The target is a DUF4174 domain-containing protein from Rheinheimera.

Target sequence: MNHITRLLFLVFSLCAHSSEPVVLSDFAALQWNQRIVVVNEVQSQEAILALFEKNKSKIDERDMVWFVLTGDQVQTNYQGTLSADFVANTRERYPIKSGKIMLIGKDGGVKFLLDRMDLEAIFSEIDAMPMRQNEMLH

Starting minibinder sequence: QESIKELVKKFIELFSDEERYRFLNPKSEEEYNKAKKLARKYASKKFSEEETEKVIEYYFYNLA

Predicted starting complex, target first:
Amino acid sequence: MNHITRLLFLVFSLCAHSSEPVVLSDFAALQWNQRIVVVNEVQSQEAILALFEKNKSKIDERDMVWFVLTGDQVQTNYQGTLSADFVANTRERYPIKSGKIMLIGKDGGVKFLLDRMDLEAIFSEIDAMPMRQNEMLH
Amino acid sequence: QESIKELVKKFIELFSDEERYRFLNPKSEEEYNKAKKLARKYASKKFSEEETEKVIEYYFYNLA
């Protein structure tokens, strides 16, 4: 399994793209650089992944990395690889009930909890943050 | 005394757009602490001590 997962993204790890990112074992390496959306055990997983793909530019503009957790499996827009214990570490640090969606700010704080996916509400929460407003001033 | 929203508006006006982009957009805990210290210095020139603490704590608590 680890070799198969590494094989899927080994092209990116060994190519000219290896400058970033590092193997991710938890969210600590993302702090101050990325906003995080955790989707935990949601039944509409396929629809959520399609929604994220449809909104890729809006997600990238806001420095968002998302993780869709189903059992021990994870889907993500993170460009690197995830350690074997990433899901377990995430659930330990950020205890999130089944069916919930969580927004984590760049400071590592939980900013928003949802009972169902509402990406526009997530964007609105991010856009109200002073740092997001400052980011857009250039 | 003014509402916190009005204090934040006046606080933001103490910075040019370039200063907000460069100084109030920290990329590390160290930069966050430096930004907070700088912002407190700016605010203290225009606000009372009580208003300075209120606006700085509100702004940086909700920053990111």

All structures, and all effects of edits on binding, were computed rather than measured.

The first variant, P26I, was predicted to be tolerated, and the starting design remained the current lead. In a binder loop, proline had rested against target W32 and M131, whereas isoleucine kept only W32. Elsewhere, binder L24 settled against target P130 and N134, and binder Y61 gained a hydrogen bond to the backbone of target V110. Binder D17 and R20 lost target L137, and R20 also lost its bond to target N134, so the changes may have cancelled out.

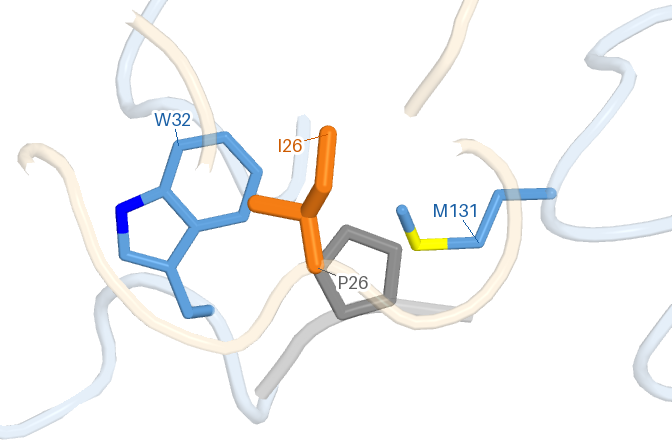
P26I beside target W32 and M131, with the old side chain in gray, the new one in orange and target residues in blue. Here and below, any dashes link polar atoms that lie close in one sampled model; some don't hold up in repeat predictions, and the text doesn't count them.

Y61R, in the binder's fourth helix, came out behind in the prediction. The tyrosine had only grazed target K111, and the arginine formed a hydrogen bond to it through its own backbone. Binder A64 gained a backbone bond to target R35, while binder Y21 lost contact with target E135. Placing a positive charge near a lysine may have outweighed the added bonds.

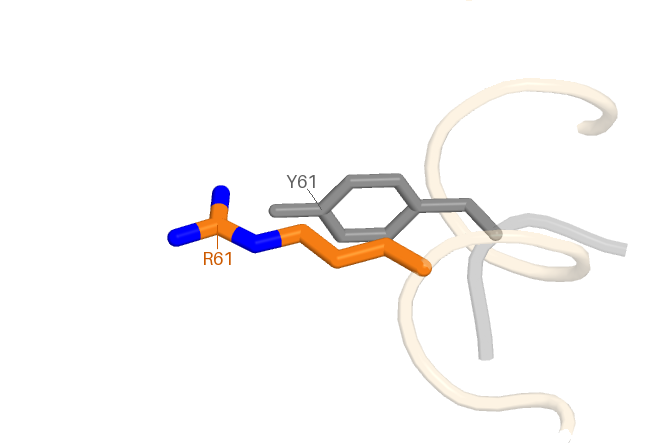
The Y61R edit, with no target residue near enough to be drawn.

L24F/Y58W left predicted binding about level. Binder position 24, in the second helix, kept its hydrogen bond to target N134, as might be expected of a bond made by the backbone. In the fourth helix, Y58 had made no lasting target contact, and tryptophan only just reached target P130. Binder N25 lost its packing against target M131, and neither edit was kept.

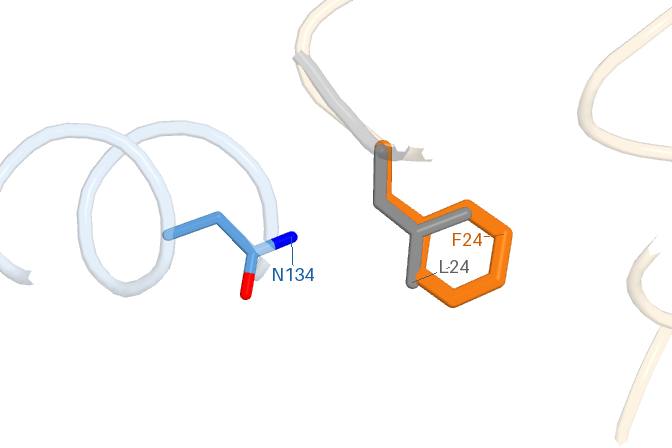
L24F shown with target N134.

L24R/K27E brought a large predicted loss. In the current lead, the backbone of binder L24 bonded to target N134, and binder loop residue K27 sat near the like charge of target K106. Reversing that charge looked chemically favorable, but the variant could not be placed reliably on the target. There were therefore no new contacts to show which edit was responsible.

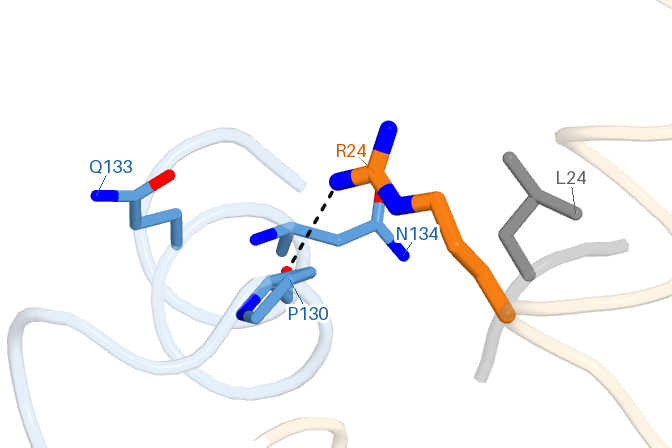
L24R with target P130, Q133 and N134.

P26I/E29D was predicted to be advantageous and became the current lead. Isoleucine again kept target W32 and gave up M131, with the same surrounding changes as for P26I alone. In the binder's third helix, E29 had hydrogen-bonded to target W32, while the shorter aspartate bonded to both Q31 and W32. Since P26I alone had been neutral, the gain pointed to E29D, at least alongside I26. The shorter side chain probably held its carboxylate where both partners could reach it.

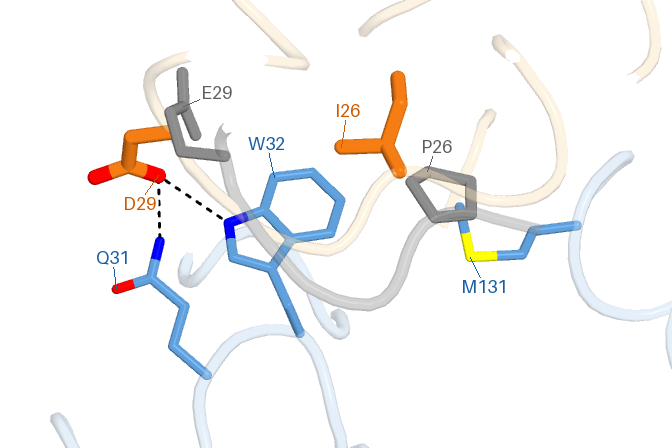
P26I and E29D alongside target Q31, W32 and M131.

I26V/D29K came out far behind the new lead in the prediction. Valine still lay against target W32, but lysine lost both of the aspartate's hydrogen bonds and only brushed that tryptophan. Binder Y61 also stopped packing against target K111. A lysine side chain cannot accept hydrogen bonds as a carboxylate does, which made D29K the likelier cause, although it was not tested alone.

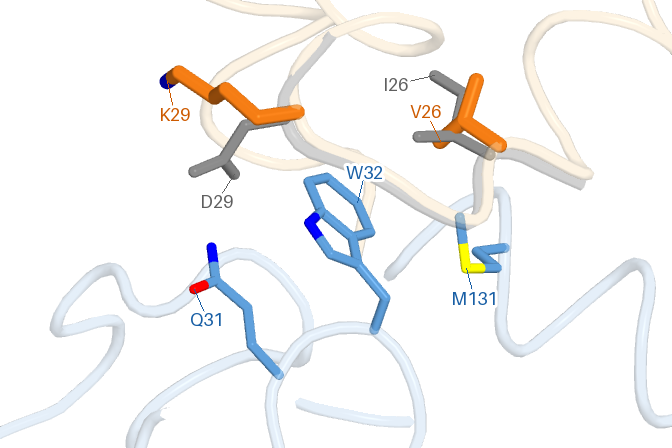
I26V and D29K with target Q31, W32 and M131.

F60Y/Y61F, in the fourth helix, was predicted to be damaging. Binder position 60 made only marginal contact with target D107 with either ring. Removing the hydroxyl at binder position 61 eliminated the hydrogen bond to the backbone of target V110, and packing against target K111 went too, leaving just the backbone bond to that lysine. Those losses may have contributed, but the two edits could not be separated.

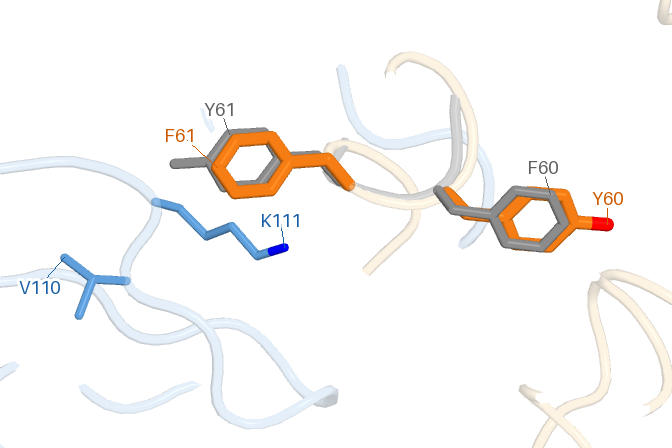
F60Y and Y61F, with target V110 and K111 drawn.

A large predicted loss followed from F23Y/Y32W. Binder position 23, in the second helix, stayed at the fringe of target M131. In the third helix, binder Y32 had leaned on target W32, and the new tryptophan kept that contact while also reaching target D107. Binder A64 gained contact with D107 as well, but binder Y59 came away from target P130. These shifts did not clearly account for so large a drop.

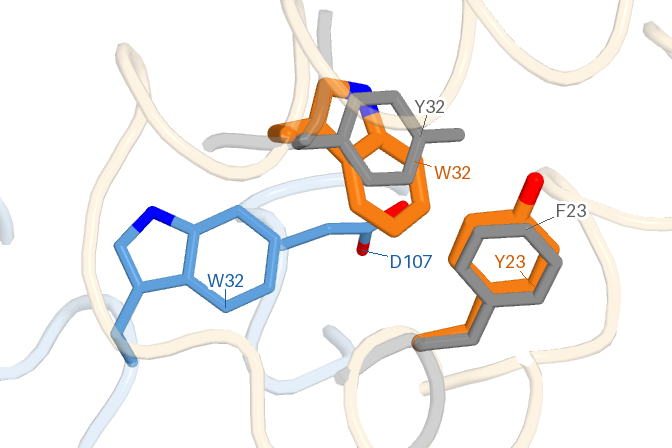
Binder edits F23Y and Y32W shown with target W32 and D107.

F60E/Y61F was predicted to be strongly damaging. Binder F61 again retained only its backbone bond to target K111, and the glutamate lay at the edge of target D107 and K111. Binder L63 lost target P130, although binder L24 regained its backbone bond to target N134 and binder I26 reached target M131. This variant fared worse than F60Y/Y61F, which implicated the glutamate, perhaps through repulsion from D107 or the loss of an aromatic ring that supported the binder's fold.

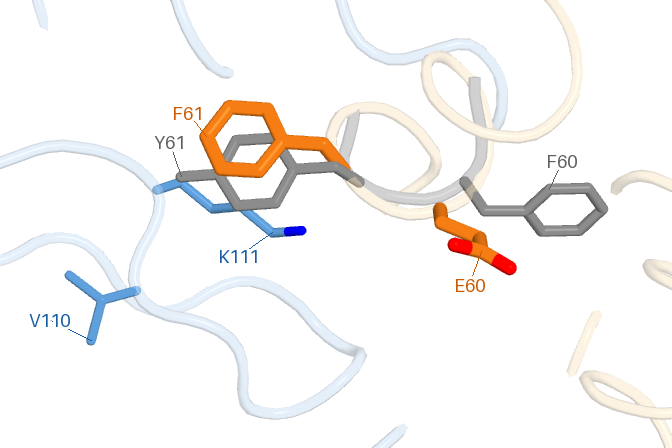
F60E and Y61F with target V110 and K111.

With Y32M/L63K, the prediction fell far behind the current lead, and no dependable arrangement of the complex emerged. Binder Y32 had contacted target W32. Binder L63, at the end of the fourth helix, had nestled against target P130 and M131 and formed a backbone-to-backbone hydrogen bond with M131. A charged lysine would plausibly suit that nonpolar patch poorly, though the methionine may also have played a part.

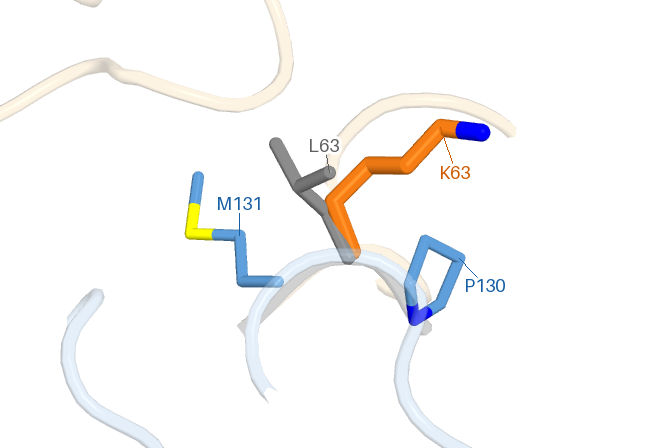
L63K shown with target P130 and M131.

D29E/Y59F gave a predicted loss. The longer glutamate at binder position 29 kept the hydrogen bond to target Q31 but lost the one to W32. In the fourth helix, binder Y59 had rested on target P130, whereas phenylalanine made no consistent contact. The result agreed with the earlier preference for aspartate, but each edit removed an interaction and either could have mattered.

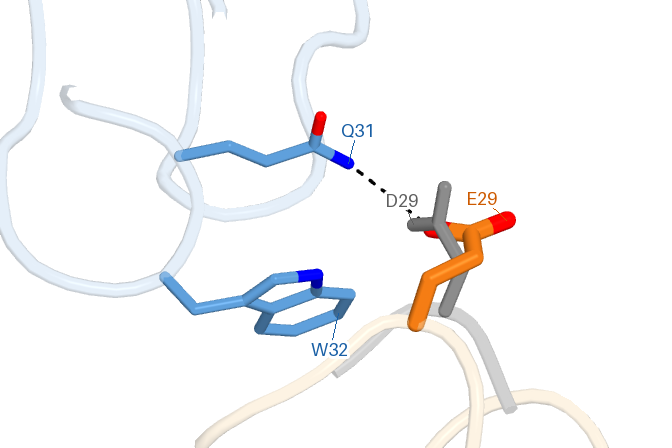
D29E next to target Q31 and W32.

F23I came out ahead in the prediction and was carried forward with P26I/E29D as the current lead. Both phenylalanine and isoleucine only skimmed target M131, and no contacts changed elsewhere, so the interface did not explain the gain. One possibility was that the smaller, branched side chain fitted better within the binder and steadied the second helix.

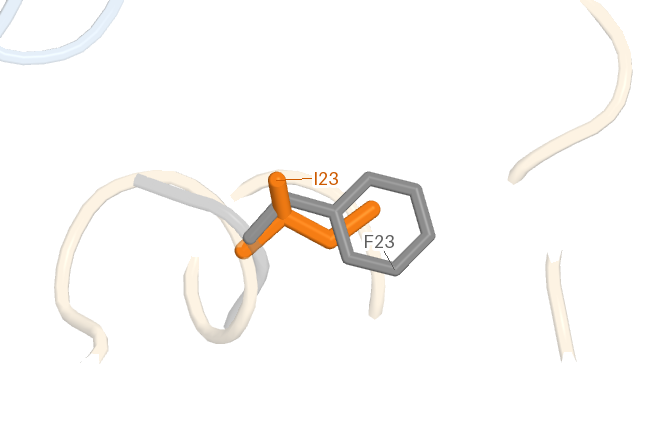
The F23I edit, with no target residue within drawing distance.

Y32N was predicted to be tolerated, but was not adopted. Asparagine stayed against target W32, as the tyrosine had, while binder A64 lost its packing with target K106. An aromatic ring at binder position 32 thus appeared dispensable, since a small, neutral polar side chain served about as well.

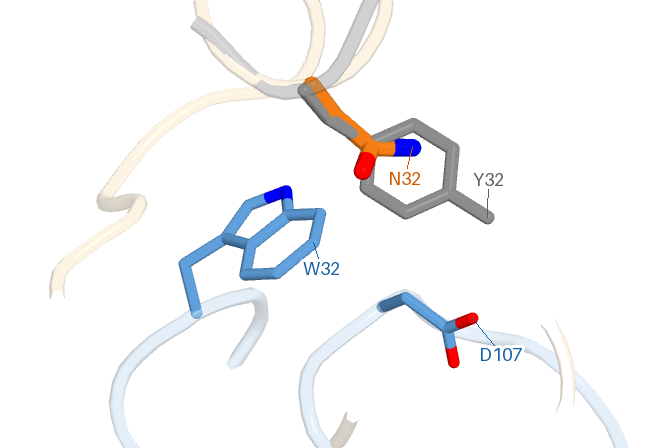
Binder edit Y32N with target W32 and D107.

L63Y produced a large predicted loss. Tyrosine preserved the leucine's contacts with target P130 and M131, including the bond between backbones, and the only contact lost was between binder L24 and target P130. That was a small change for such a drop. The bulkier ring may have fitted the patch less well and crowded its neighbor off the proline.

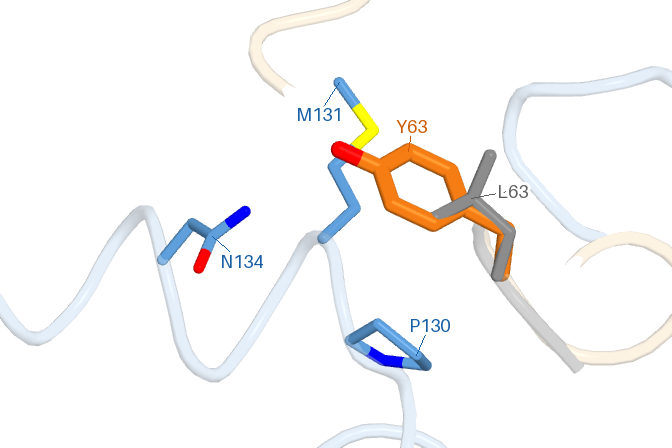
L63Y with target P130, M131 and N134.

Y32R was predicted to be severely damaging. Where the tyrosine had packed against target W32, arginine hardly met it. Binder I26 also lost that tryptophan, and binder D29 lost its hydrogen bonds to both target Q31 and W32. New contacts from binder L24 to target M131 and from binder K27 to target W32 did not compensate. Because asparagine had been tolerated, arginine's length or charge was a likelier cause than the missing ring.

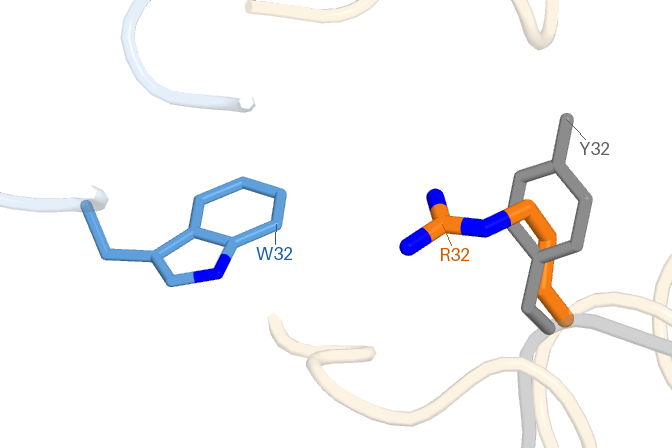
Binder edit Y32R near target W32, with the old binder laid onto the new pose.

I26Y came out far behind in the prediction. Isoleucine had sat against target W32, but tyrosine found no stable contact with the target, and other contacts were unchanged. Proline, isoleucine and valine had all packed against that tryptophan from this loop position, which suggested that the site accommodated compact nonpolar side chains better than a long aromatic one.

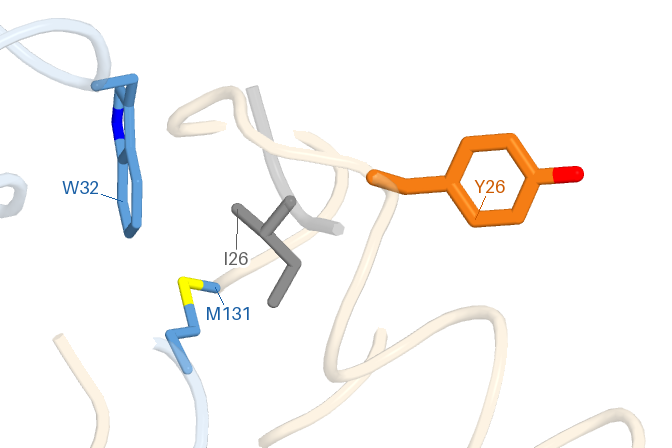
I26Y shown with target W32 and M131.

L24V/Y61E made little predicted difference, and the current lead stood. Valine maintained the leucine's packing against target P130 and N134. Glutamate kept the backbone bond to target K111 but lost the tyrosine's packing there and its hydrogen bond to target V110. Those interactions therefore seemed not to be essential. An acid near the lysine might have compensated, consistent with the poorer showing of Y61R, or the valine might have offset a loss.

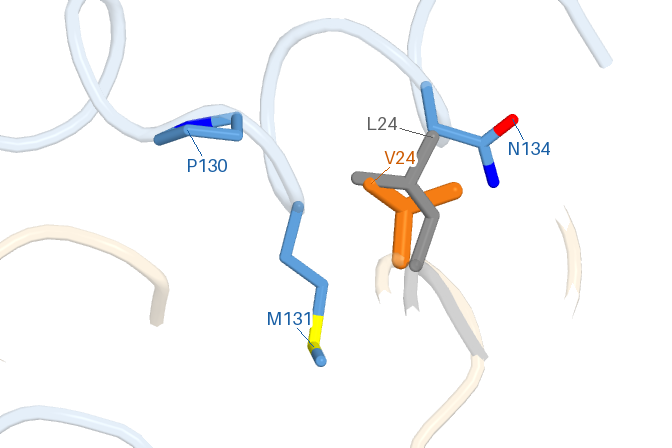
L24V with target P130, M131 and N134.

For L24F/Y32R, the predicted loss was large. Phenylalanine gave up the leucine's packing against target P130 and N134, keeping only glancing contact with M131 and N134. Arginine did pack against target W32 this time, while binder Y61 lost its packing with target K111. Y32R alone had already been severely damaging in the prediction, so it could have accounted for the result, and the share due to L24F remained uncertain.

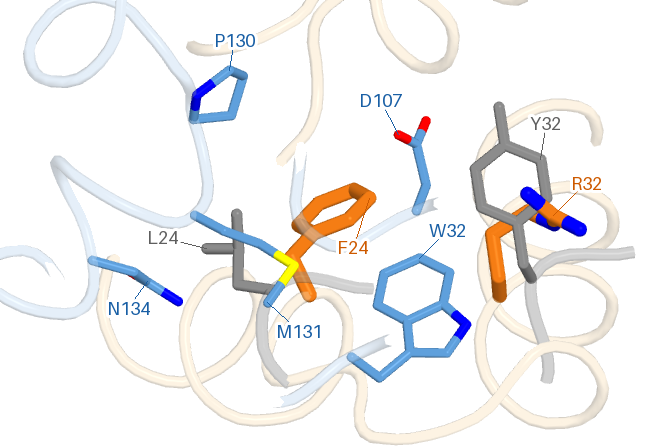
Binder edits L24F and Y32R with target W32, D107, P130, M131 and N134.

S28A/L63V was predicted to be highly damaging, and the modelled complex was too uncertain for its contacts to be read. Binder loop residue S28 had been only lightly in touch with target W32, whereas binder L63 had packed against target P130 and M131. Valine is shorter than leucine and less favorable in a helix, so it may have served that patch poorly. A structural role for the serine could not be excluded.

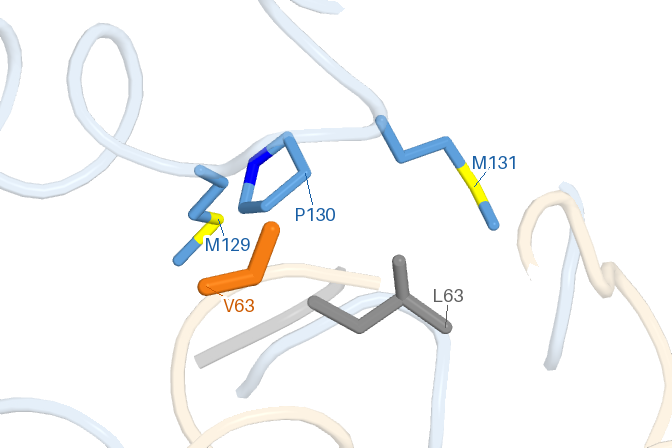
L63V with target M129, P130 and M131, the variant laid onto the earlier design's pose.

The best design overall was F23I/P26I/E29D, which came out far ahead of the starting minibinder in the prediction and had a confidently modelled interface.

Final sequence: QESIKELVKKFIELFSDEERYRILNIKSDEEYNKAKKLARKYASKKFSEEETEKVIEYYFYNLA

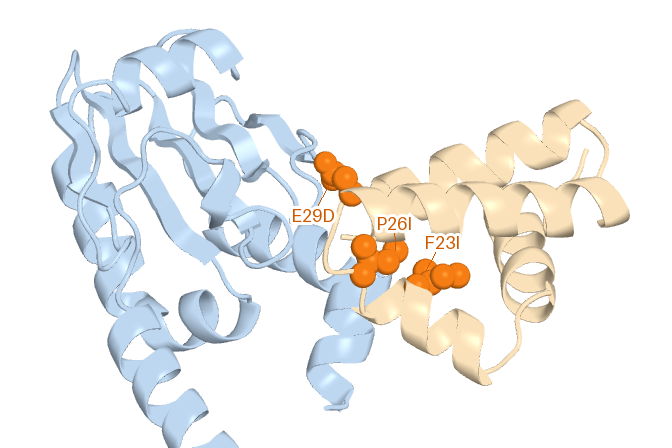
The whole final complex, with the target in pale blue, the binder in pale orange and side chains that differ from the start as orange spheres.

The predictions favored a binder that engaged the target around Q31 and W32 and at the nonpolar P130 and M131 patch. At the first site, they preferred aspartate at binder position 29, hydrogen-bonding to both residues, and a compact nonpolar side chain such as isoleucine at 26. Binder position 32 could hold tyrosine or asparagine. At the second site, they favored leucine at binder position 63, with its backbone bonded to target M131, while binder Y59 and an aliphatic residue at 24 packed against target P130. Isoleucine was preferred to phenylalanine at binder position 23, despite scant target contact. The binder's C-terminal region completed the interface, with Y61 meeting target V110 and K111, and A64 meeting target R35, K106 and M131. Binder position 61 also accepted glutamate when paired with L24V.

The clearest things to avoid, each predicted to be damaging alone, were arginine at binder position 32 or 61 and tyrosine at 26 or 63. Paired edits also argued against glutamate at 60 and, less directly, against lysine at 29, lysine or valine at 63, phenylalanine at 59 or 61, and enlarging the rings at 23 and 32 together. Overall, the predictions favored compact, well-placed side chains over added bulk or positive charge.